# Design review: a minibinder against a Tox-REase-7 domain-containing protein

The target is a bacterial Tox-REase-7 domain-containing protein, possibly just one domain of it.

Target sequence: MINPKQRIPSLSGTAKYRIPDELLHDQKILREIKNVSSQSYTNQLKDFNAWAKQNGYQFILEVRPGAKLSGPLQEAIKNGEIILKYIGQ

Starting binder sequence: QLSYSEIRRSPAFRRFARDNRRKYRALFRRLLKKHGSSAGAYGFALQELYDDMINKFQVLEYERLLA

Predicted structure:
Amino acid sequence: MINPKQRIPSLSGTAKYRIPDELLHDQKILREIKNVSSQSYTNQLKDFNAWAKQNGYQFILEVRPGAKLSGPLQEAIKNGEIILKYIGQ
Amino acid sequence: QLSYSEIRRSPAFRRFARDNRRKYRALFRRLLKKHGSSAGAYGFALQELYDDMINKFQVLEYERLLA
């Protein structure tokens, strides 16, 4: 299956545009997969969140099991703005 | 298109990072200050640096393919 990644505008203006790993229009899902051991609430993630909110998408963030998440990111997840999943789940 | 992990390991990205090392070294110092001396600050700063580098690299590669 081929599903080329699609661009979204950077509503913060901190990049020319952002390229989420998956943008599933039928399901209204924006998914970003981060195979990392630490993740902070970066401008990239803020842009994904803002665009998802504006367009009625769910923002799903997948990270490595056991990844350390910064306080601000934990708050965005706690508030329901970002749906946290783990790679392999 | 390559996953986050595949990009980070790729020769093209490593060349991009090396070619822009002065710029990204300066950015890393600012990110370290942002996170301060909190536990995990180094890891968070490093991860944030790579997110910025990878996004910039992806934009340049996307535009190269469109050209």
């Amino acid at each position: 299956m081929i599903n080329p990644k699609q661009r979204i505008p950077s509503l913060s203006g901190t990049a020319k545009y952002r390229i989420p790993d998956e943008l599933l229009h039928d399901q209204k899902i924006l998914r970003e997969i981060k195979n990392v051991s630490s993740q902070s609430y970066t401008n990239q993630l803020k842009d994904f969140n803002a665009w998802a909110k504006q367009n009625g998408y769910q923002f799903i963030l997948e990270v490595r099991p056991g990844a350390k998440l910064s306080g601000p990111l934990q708050e965005a997840i706690k508030n329901g703005e970002i749906i946290l999943k783990y790679i392999g789940q | 298109q390559l996953s986050y992990s595949e990009i980070r390991r790729s020769p093209a990205f490593r060349r991009f990072a090396r070619d822009n090392r002065r710029k990204y070294r300066a950015l890393f110092r600012r990110l370290l200050k942002k996170h301060g001396s909190s536990a995990g600050a180094y890891g968070f700063a490093l991860q944030e640096l790579y997110d910025d580098m990878i996004n910039k690299f992806q934009v340049l590669e996307y535009e190269r393919l469109l050209a």

All structures and changes in binding described here are predictions, not measurements.

## 1. Y4R/N55S

Binder Tyr4, in the first helix, rests against target Lys34 and Val36. Binder Asn55, in the third, hydrogen-bonds to the backbone of target Tyr17 and touches Arg18. The variant underperforms the parent sequence in silico and is dropped. It has no reliable placement on the target. Lost aromatic packing or serine's shorter reach could be responsible, but the two cannot be separated.

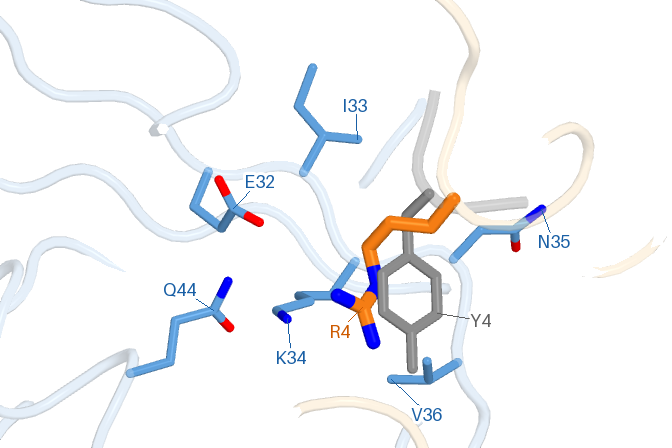
Y4R overlaid on the parent's pose near target Glu32, Lys34 and Val36, with the old side chain gray, the new one orange and target residues blue. Throughout, dashed lines are the polar contacts of just the one model drawn; some don't hold up in repeat predictions, and the text doesn't count them.

## 2. F44I/E63Q

Both positions lie in the binder's third helix. Phe44 sits against the target loops Ser38–Ser40 and Lys68–Ser70, while Glu63 forms a salt bridge with target Lys16. In silico, the pair underperforms, and the parent sequence stays. No dependable complex emerges. Isoleucine may cover the loops less well than a flat ring, and neutral glutamine cannot keep the charge pairing.

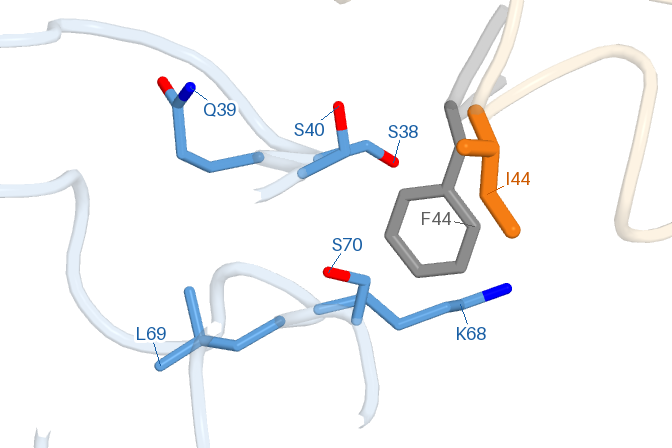
F44I superimposed on the parent's pose, beside target Ser38–Ser40 and Lys68–Ser70.

## 3. H35R/Q47L

His35, in the binder's second helix, only grazes target Ser40. Gln47, in its third, lies against target Val36, Ser38 and Gln39 and hydrogen-bonds to Gln39 and the Ser40 backbone. These substitutions underperform in silico and are discarded. The binding mode is uncertain. Leucine cannot make glutamine's hydrogen bonds, a plausible cost on this polar loop, though the added arginine may also matter.

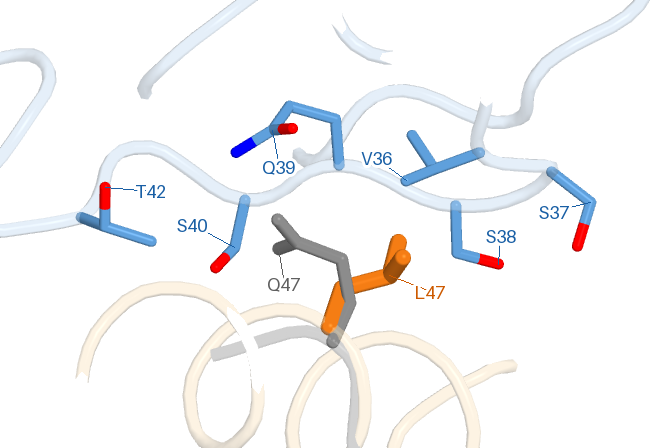
Q47L placed on the parent's pose, with target Val36, Ser38, Gln39 and Ser40.

## 4. Q1F/D51T

The binder's N-terminal Gln1 touches target Lys5. Its third-helix Asp51 forms a salt bridge with target Lys34 and hydrogen-bonds to Gln39 and Thr42. The parent sequence outperforms this variant in silico and is retained. The variant settles into no trustworthy pose. Removing a carboxylate that satisfies both charged and polar partners is a likely cost, but the effect of Q1F is unknown.

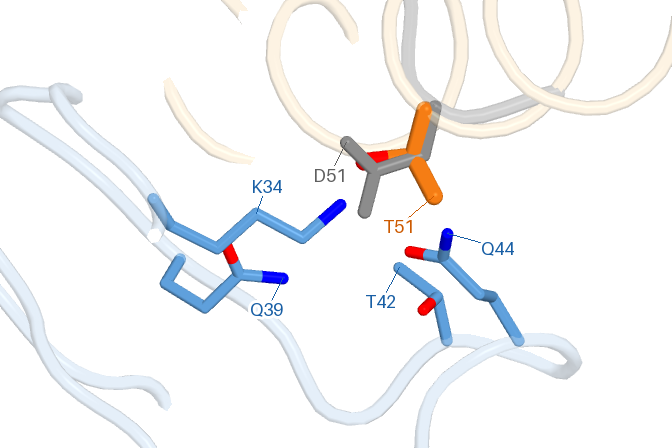
D51T overlaid on the parent's pose, among target Lys34, Gln39, Thr42 and Gln44.

## 5. S37G/N55H

Ser37 lies in a binder loop and makes no lasting target contact, whereas binder Asn55 meets the target's Tyr17 backbone and Arg18. The combination underperforms in silico and is set aside. Without a credible pose, contacts cannot explain why. Histidine may be too bulky for the site, or glycine may loosen the loop leading to the third helix.

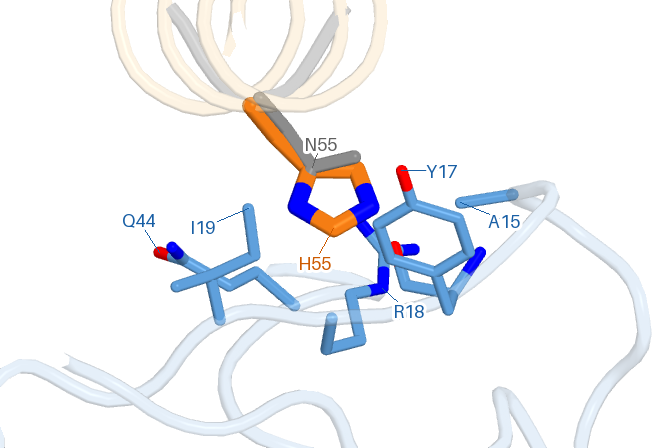
N55H on the parent's pose, near target Tyr17, Arg18 and Gln44.

## 6. F44L/Y62F

Binder Phe44 covers the target loops around Gln39 and Leu69. Binder Tyr62, late in the same helix, lies against target Arg7, Tyr17 and Ile19. In silico the variant underperforms, leaving the parent sequence in place. Its position on the target is unresolved. Both substitutions preserve hydrophobic bulk, so the ring at 44, the hydroxyl at 62 or both may supply something more specific.

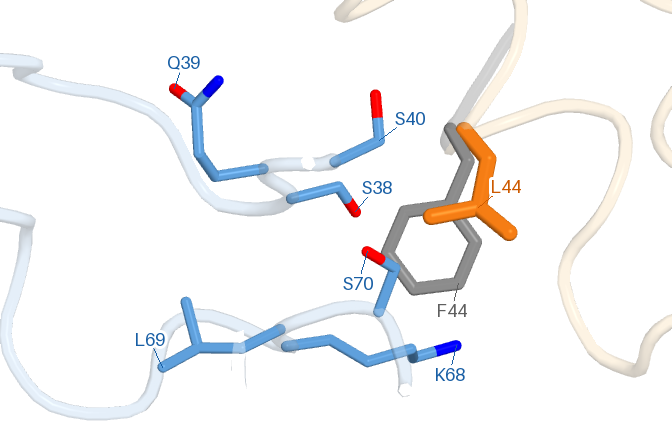
F44L superimposed on the parent's pose, with target Ser38–Ser40 and Lys68–Ser70.

## 7. E48R/N55H

On the binder's third helix, Glu48 touches target Thr42 and Asn55 contacts target Tyr17 and Arg18. This pair underperforms the parent sequence in silico and is not kept. No reliable complex is modelled. N55H has now fared poorly with different partners, which casts suspicion on histidine, although an acid-to-base swap could also be unwelcome on a target face rich in lysine and arginine.

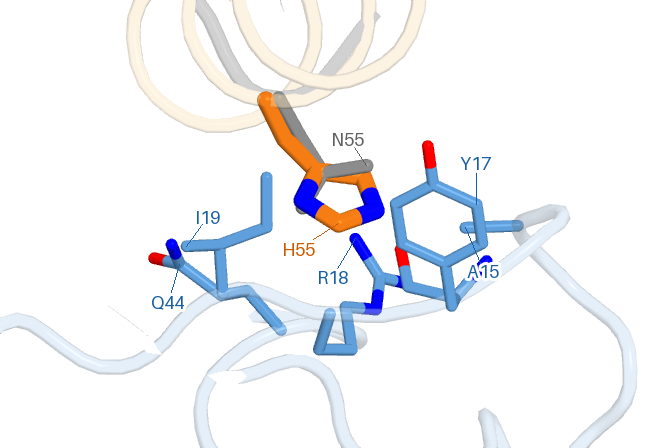
N55H overlaid on the parent's pose, beside target Tyr17, Arg18, Ile19 and Gln44.

## 8. L2F/S5K

Leu2, in the binder's N-terminal loop, makes a backbone hydrogen bond to target Lys5. Binder Ser5, in the first helix, hydrogen-bonds to target Asn35. The variant performs about level with the parent sequence in silico and is not adopted.

Neither new residue holds a steady target contact, and several contacts elsewhere lapse. However, binder Asn55 gains a hydrogen bond to target Gln44, binder Tyr62 gains one to the target Lys5 backbone, and binder Glu63 meets target Tyr17. These gains may offset the losses.

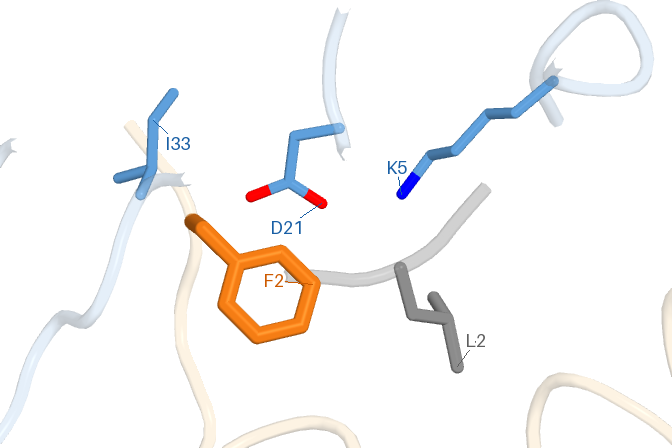
L2F near target Lys5, Asp21 and Ile33, with the parent overlaid on the new pose.

## 9. S5D/E63D

Binder Ser5 hydrogen-bonds to target Asn35, and binder Glu63 pairs with target Lys16. With aspartate at both positions, the design outperforms the parent sequence in silico by a large margin and replaces it.

Asp5 keeps the hydrogen bond and now also packs against target Asn35. Asp63 keeps the salt bridge and adds a hydrogen bond to target Tyr17. Among other shifts, binder Asn55 trades its bond to the Tyr17 backbone for one to target Gln44. A short carboxylate appears to fit each site, but neither substitution can take sole credit.

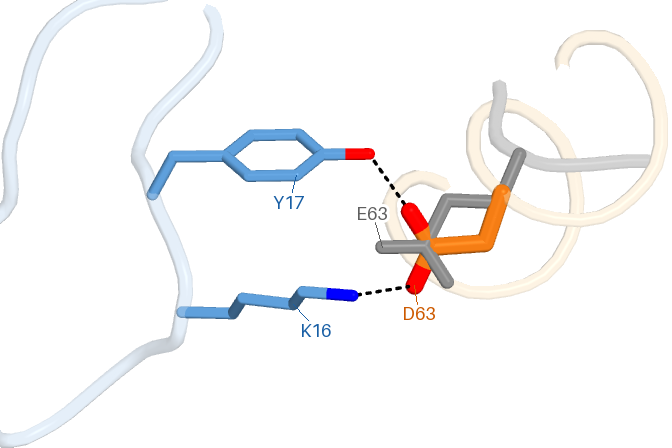
E63D with target Lys16 and Tyr17.

## 10. Y4R/N55D

Binder Tyr4 lies against target Lys34 and Val36, while binder Asn55 now touches and hydrogen-bonds to target Gln44. The variant outperforms in silico, and both substitutions join the parent sequence.

Arg4 forms a salt bridge with target Glu32, despite sitting close to the positive Lys34. Asp55 preserves the Gln44 contacts and adds a salt bridge to target Arg18. Since Y4R also appears in the unsuccessful trial 1, its context evidently matters. Aspartate probably helps by keeping asparagine's shape while adding a complementary charge, though the parent also differs between these trials.

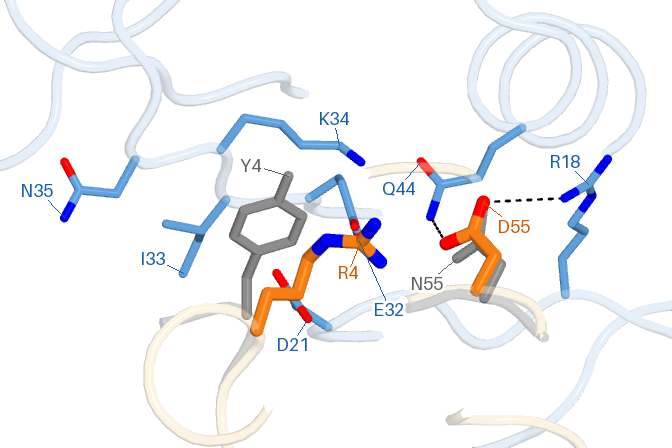
Y4R/N55D with target Arg18, Glu32, Lys34 and Gln44.

## 11. Q1E/F44Q

Binder Gln1 now touches target Pro4 and Lys5 and hydrogen-bonds to the Lys5 backbone. Binder Phe44 still spans the target loops around Gln39 and Leu69. The pair underperforms heavily in silico and is rejected. No convincing pose is found. As with isoleucine and leucine, loss of the phenyl ring is a reasonable suspect, though Q1E may contribute.

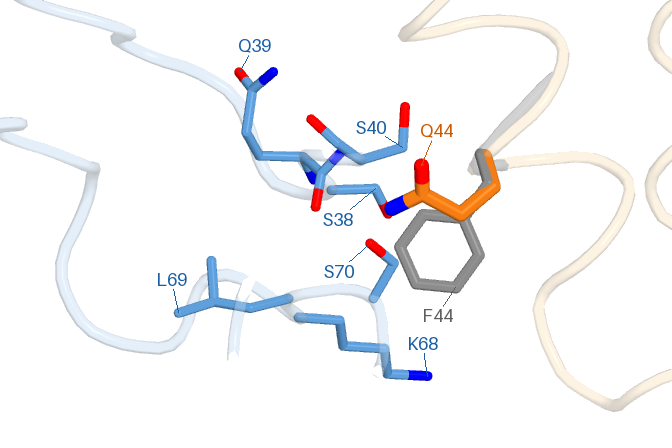
F44Q placed on the parent's pose, beside target Ser38–Ser40 and Lys68–Ser70.

## 12. D5R/L66I

Binder Asp5 packs against and hydrogen-bonds to target Asn35, while Leu66, near the binder's C-terminus, only brushes target Arg7. In silico, this variant greatly underperforms the parent sequence, which stays.

Ile66 remains peripheral, but Arg5 loses Asn35 and lies near the like-charged target Arg64. Position 5 is therefore the likelier cause. Because lysine is tolerated in place of serine in trial 8, losing aspartate may matter more than gaining a positive charge.

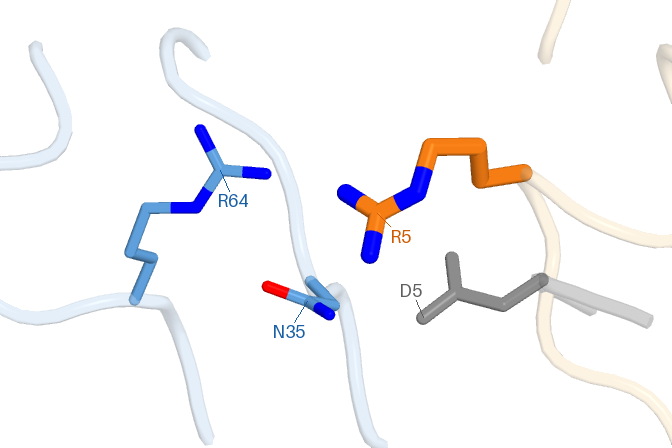
D5R with target Asn35 and Arg64.

## 13. F44Y/E48S

Binder Phe44 contacts target Ser38–Ser40 and Lys68–Ser70. Binder Glu48 now hydrogen-bonds to target Ser40 and packs against it and Thr42. The result underperforms in silico and is not carried forward.

Tyr44 leaves the phenylalanine site for target Thr42, which Ser48 scarcely reaches, and binder Gln47 rearranges its contacts. The site may not accommodate an added hydroxyl, or shortening residue 48 may let the helix shift.

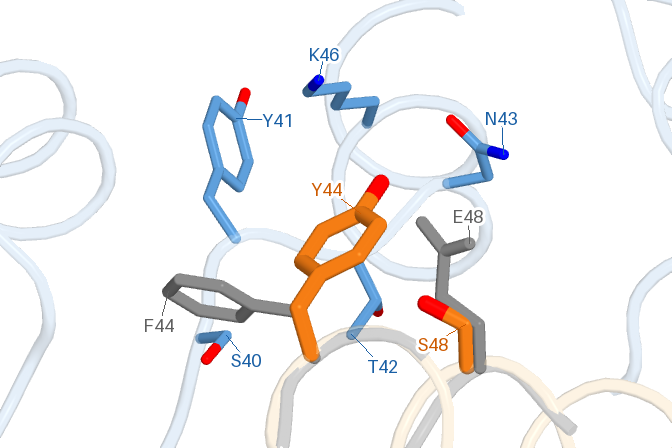
F44Y/E48S near target Ser40, Tyr41 and Thr42, with the parent overlaid on the new pose.

## 14. D5L/V59L

Binder Asp5 engages target Asn35. Val59, in the binder's third helix, rests on target Lys16 and Tyr17 and makes a backbone hydrogen bond to Tyr17. By a wide margin, the double leucine variant underperforms in silico, and it is dropped.

Leu59 keeps the backbone bond and packs against target Tyr17 and Ile19, leaving Lys16. Leu5 has no stable partner. Together with trial 12, this points toward the loss of Asp5, without clearing V59L.

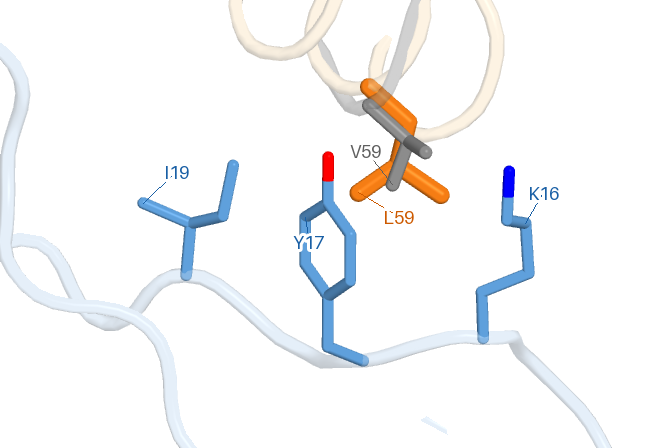
V59L with target Lys16, Tyr17 and Ile19.

## 15. E48D/V59E

Binder Glu48 contacts target Ser40 and Thr42, and binder Val59 sits against target Lys16 and Tyr17. In silico there is little to choose between variant and parent sequence, so the parent stays.

Asp48 keeps the Ser40 hydrogen bond but sheds its packing. Glu59 retains valine's contacts and adds a hydrogen bond to the Lys16 backbone, with no salt bridge. Binder Asp51 gains a bond to target Gln39, while binder Gln47 loses its bonds to that loop. The exchanges may roughly cancel.

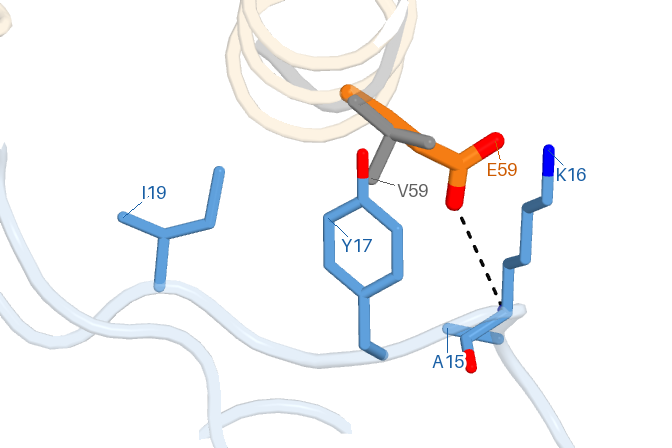
V59E with target Ala15, Lys16, Tyr17 and Ile19.

## 16. G40D/E48D

Gly40, early in the binder's third helix, has no persistent target contact. Binder Glu48 meets target Ser40 and Thr42. This design outperforms in silico and becomes the parent sequence.

Asp40 packs against target Lys68 and forms a salt bridge with it. Asp48 keeps the Ser40 bond, and binder Gln47 and Asp51 shift as in trial 15. Because E48D brings no net gain there alongside V59E, the new charge pair is the likelier source of improvement, although G40D is not tested alone.

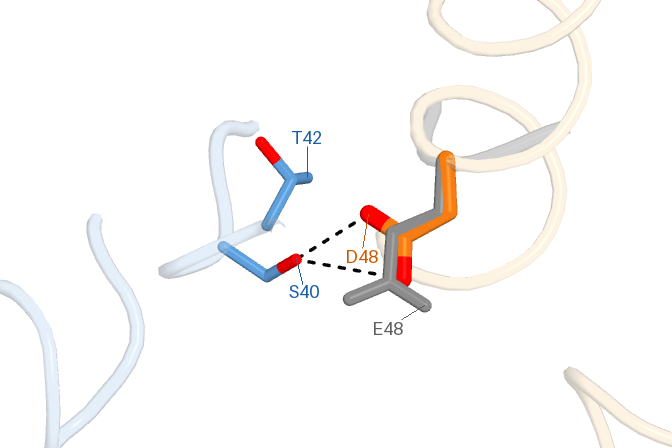
E48D with target Ser40 and Thr42.

## 17. V59E/D63E

Binder Val59 lies against target Lys16 and Tyr17. One turn along, binder Asp63 forms a salt bridge with Lys16 and both touches and hydrogen-bonds to Tyr17. The variant underperforms sharply in silico, and the parent sequence stands.

Glu59 preserves valine's contacts, but Glu63 keeps only the Tyr17 hydrogen bond. Binder Leu2 and Tyr62 also lose their bonds to target Lys5. V59E is tolerated in trial 15, which suggests that the longer acid at 63 is unfavorable here. Since Glu63 does reach Lys16 in the starting design, interference between the neighboring glutamates is also possible.

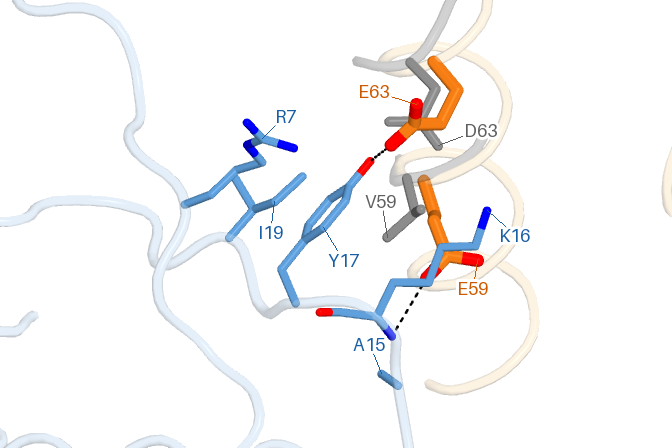
V59E/D63E with target Arg7, Lys16, Tyr17 and Ile19.

## The best design and what the target wants

The best design comes from trial 16 and carries Y4R/S5D/G40D/E48D/N55D/E63D. It far outperforms the starting design in silico, and its interface is predicted with confidence.

Final binder sequence: QLSRDEIRRSPAFRRFARDNRRKYRALFRRLLKKHGSSADAYGFALQDLYDDMIDKFQVLEYDRLLA

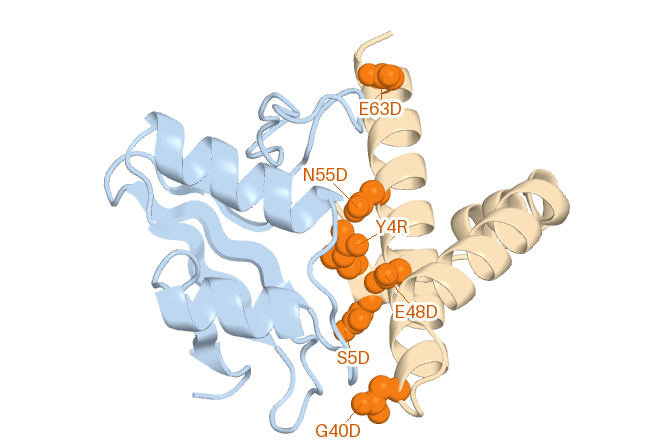
The final complex, with the target pale blue, the binder pale orange and side chains that differ from the start as orange spheres.

The predictions favor a third helix that presents short acidic side chains to the target's basic residues. Binder Asp40, Asp51, Asp55 and Asp63 pair with target Lys68, Lys34, Arg18 and Lys16, respectively, and binder Asp48 hydrogen-bonds to target Ser40. On the first helix, they favor Asp5 against target Asn35 and accommodate Arg4 opposite target Glu32, so charge is best matched site by site.

The modelled packing rests on binder Phe44 against the target loops around Gln39 and Leu69, binder Gln47 against target Val36 and Ser38, and binder Val59 and Tyr62 around target Tyr17. Phenylalanine looks particularly worth keeping, as variants with isoleucine, leucine, glutamine or tyrosine at 44 all underperform.

Every trial pairs two substitutions, so preferences at single positions remain inferences. With that limit, the predictions favor avoiding arginine or leucine at binder position 5, leucine at 47, serine or histidine at 55, loss of the acids at 48, 51 and 63, and glutamates at both 59 and 63.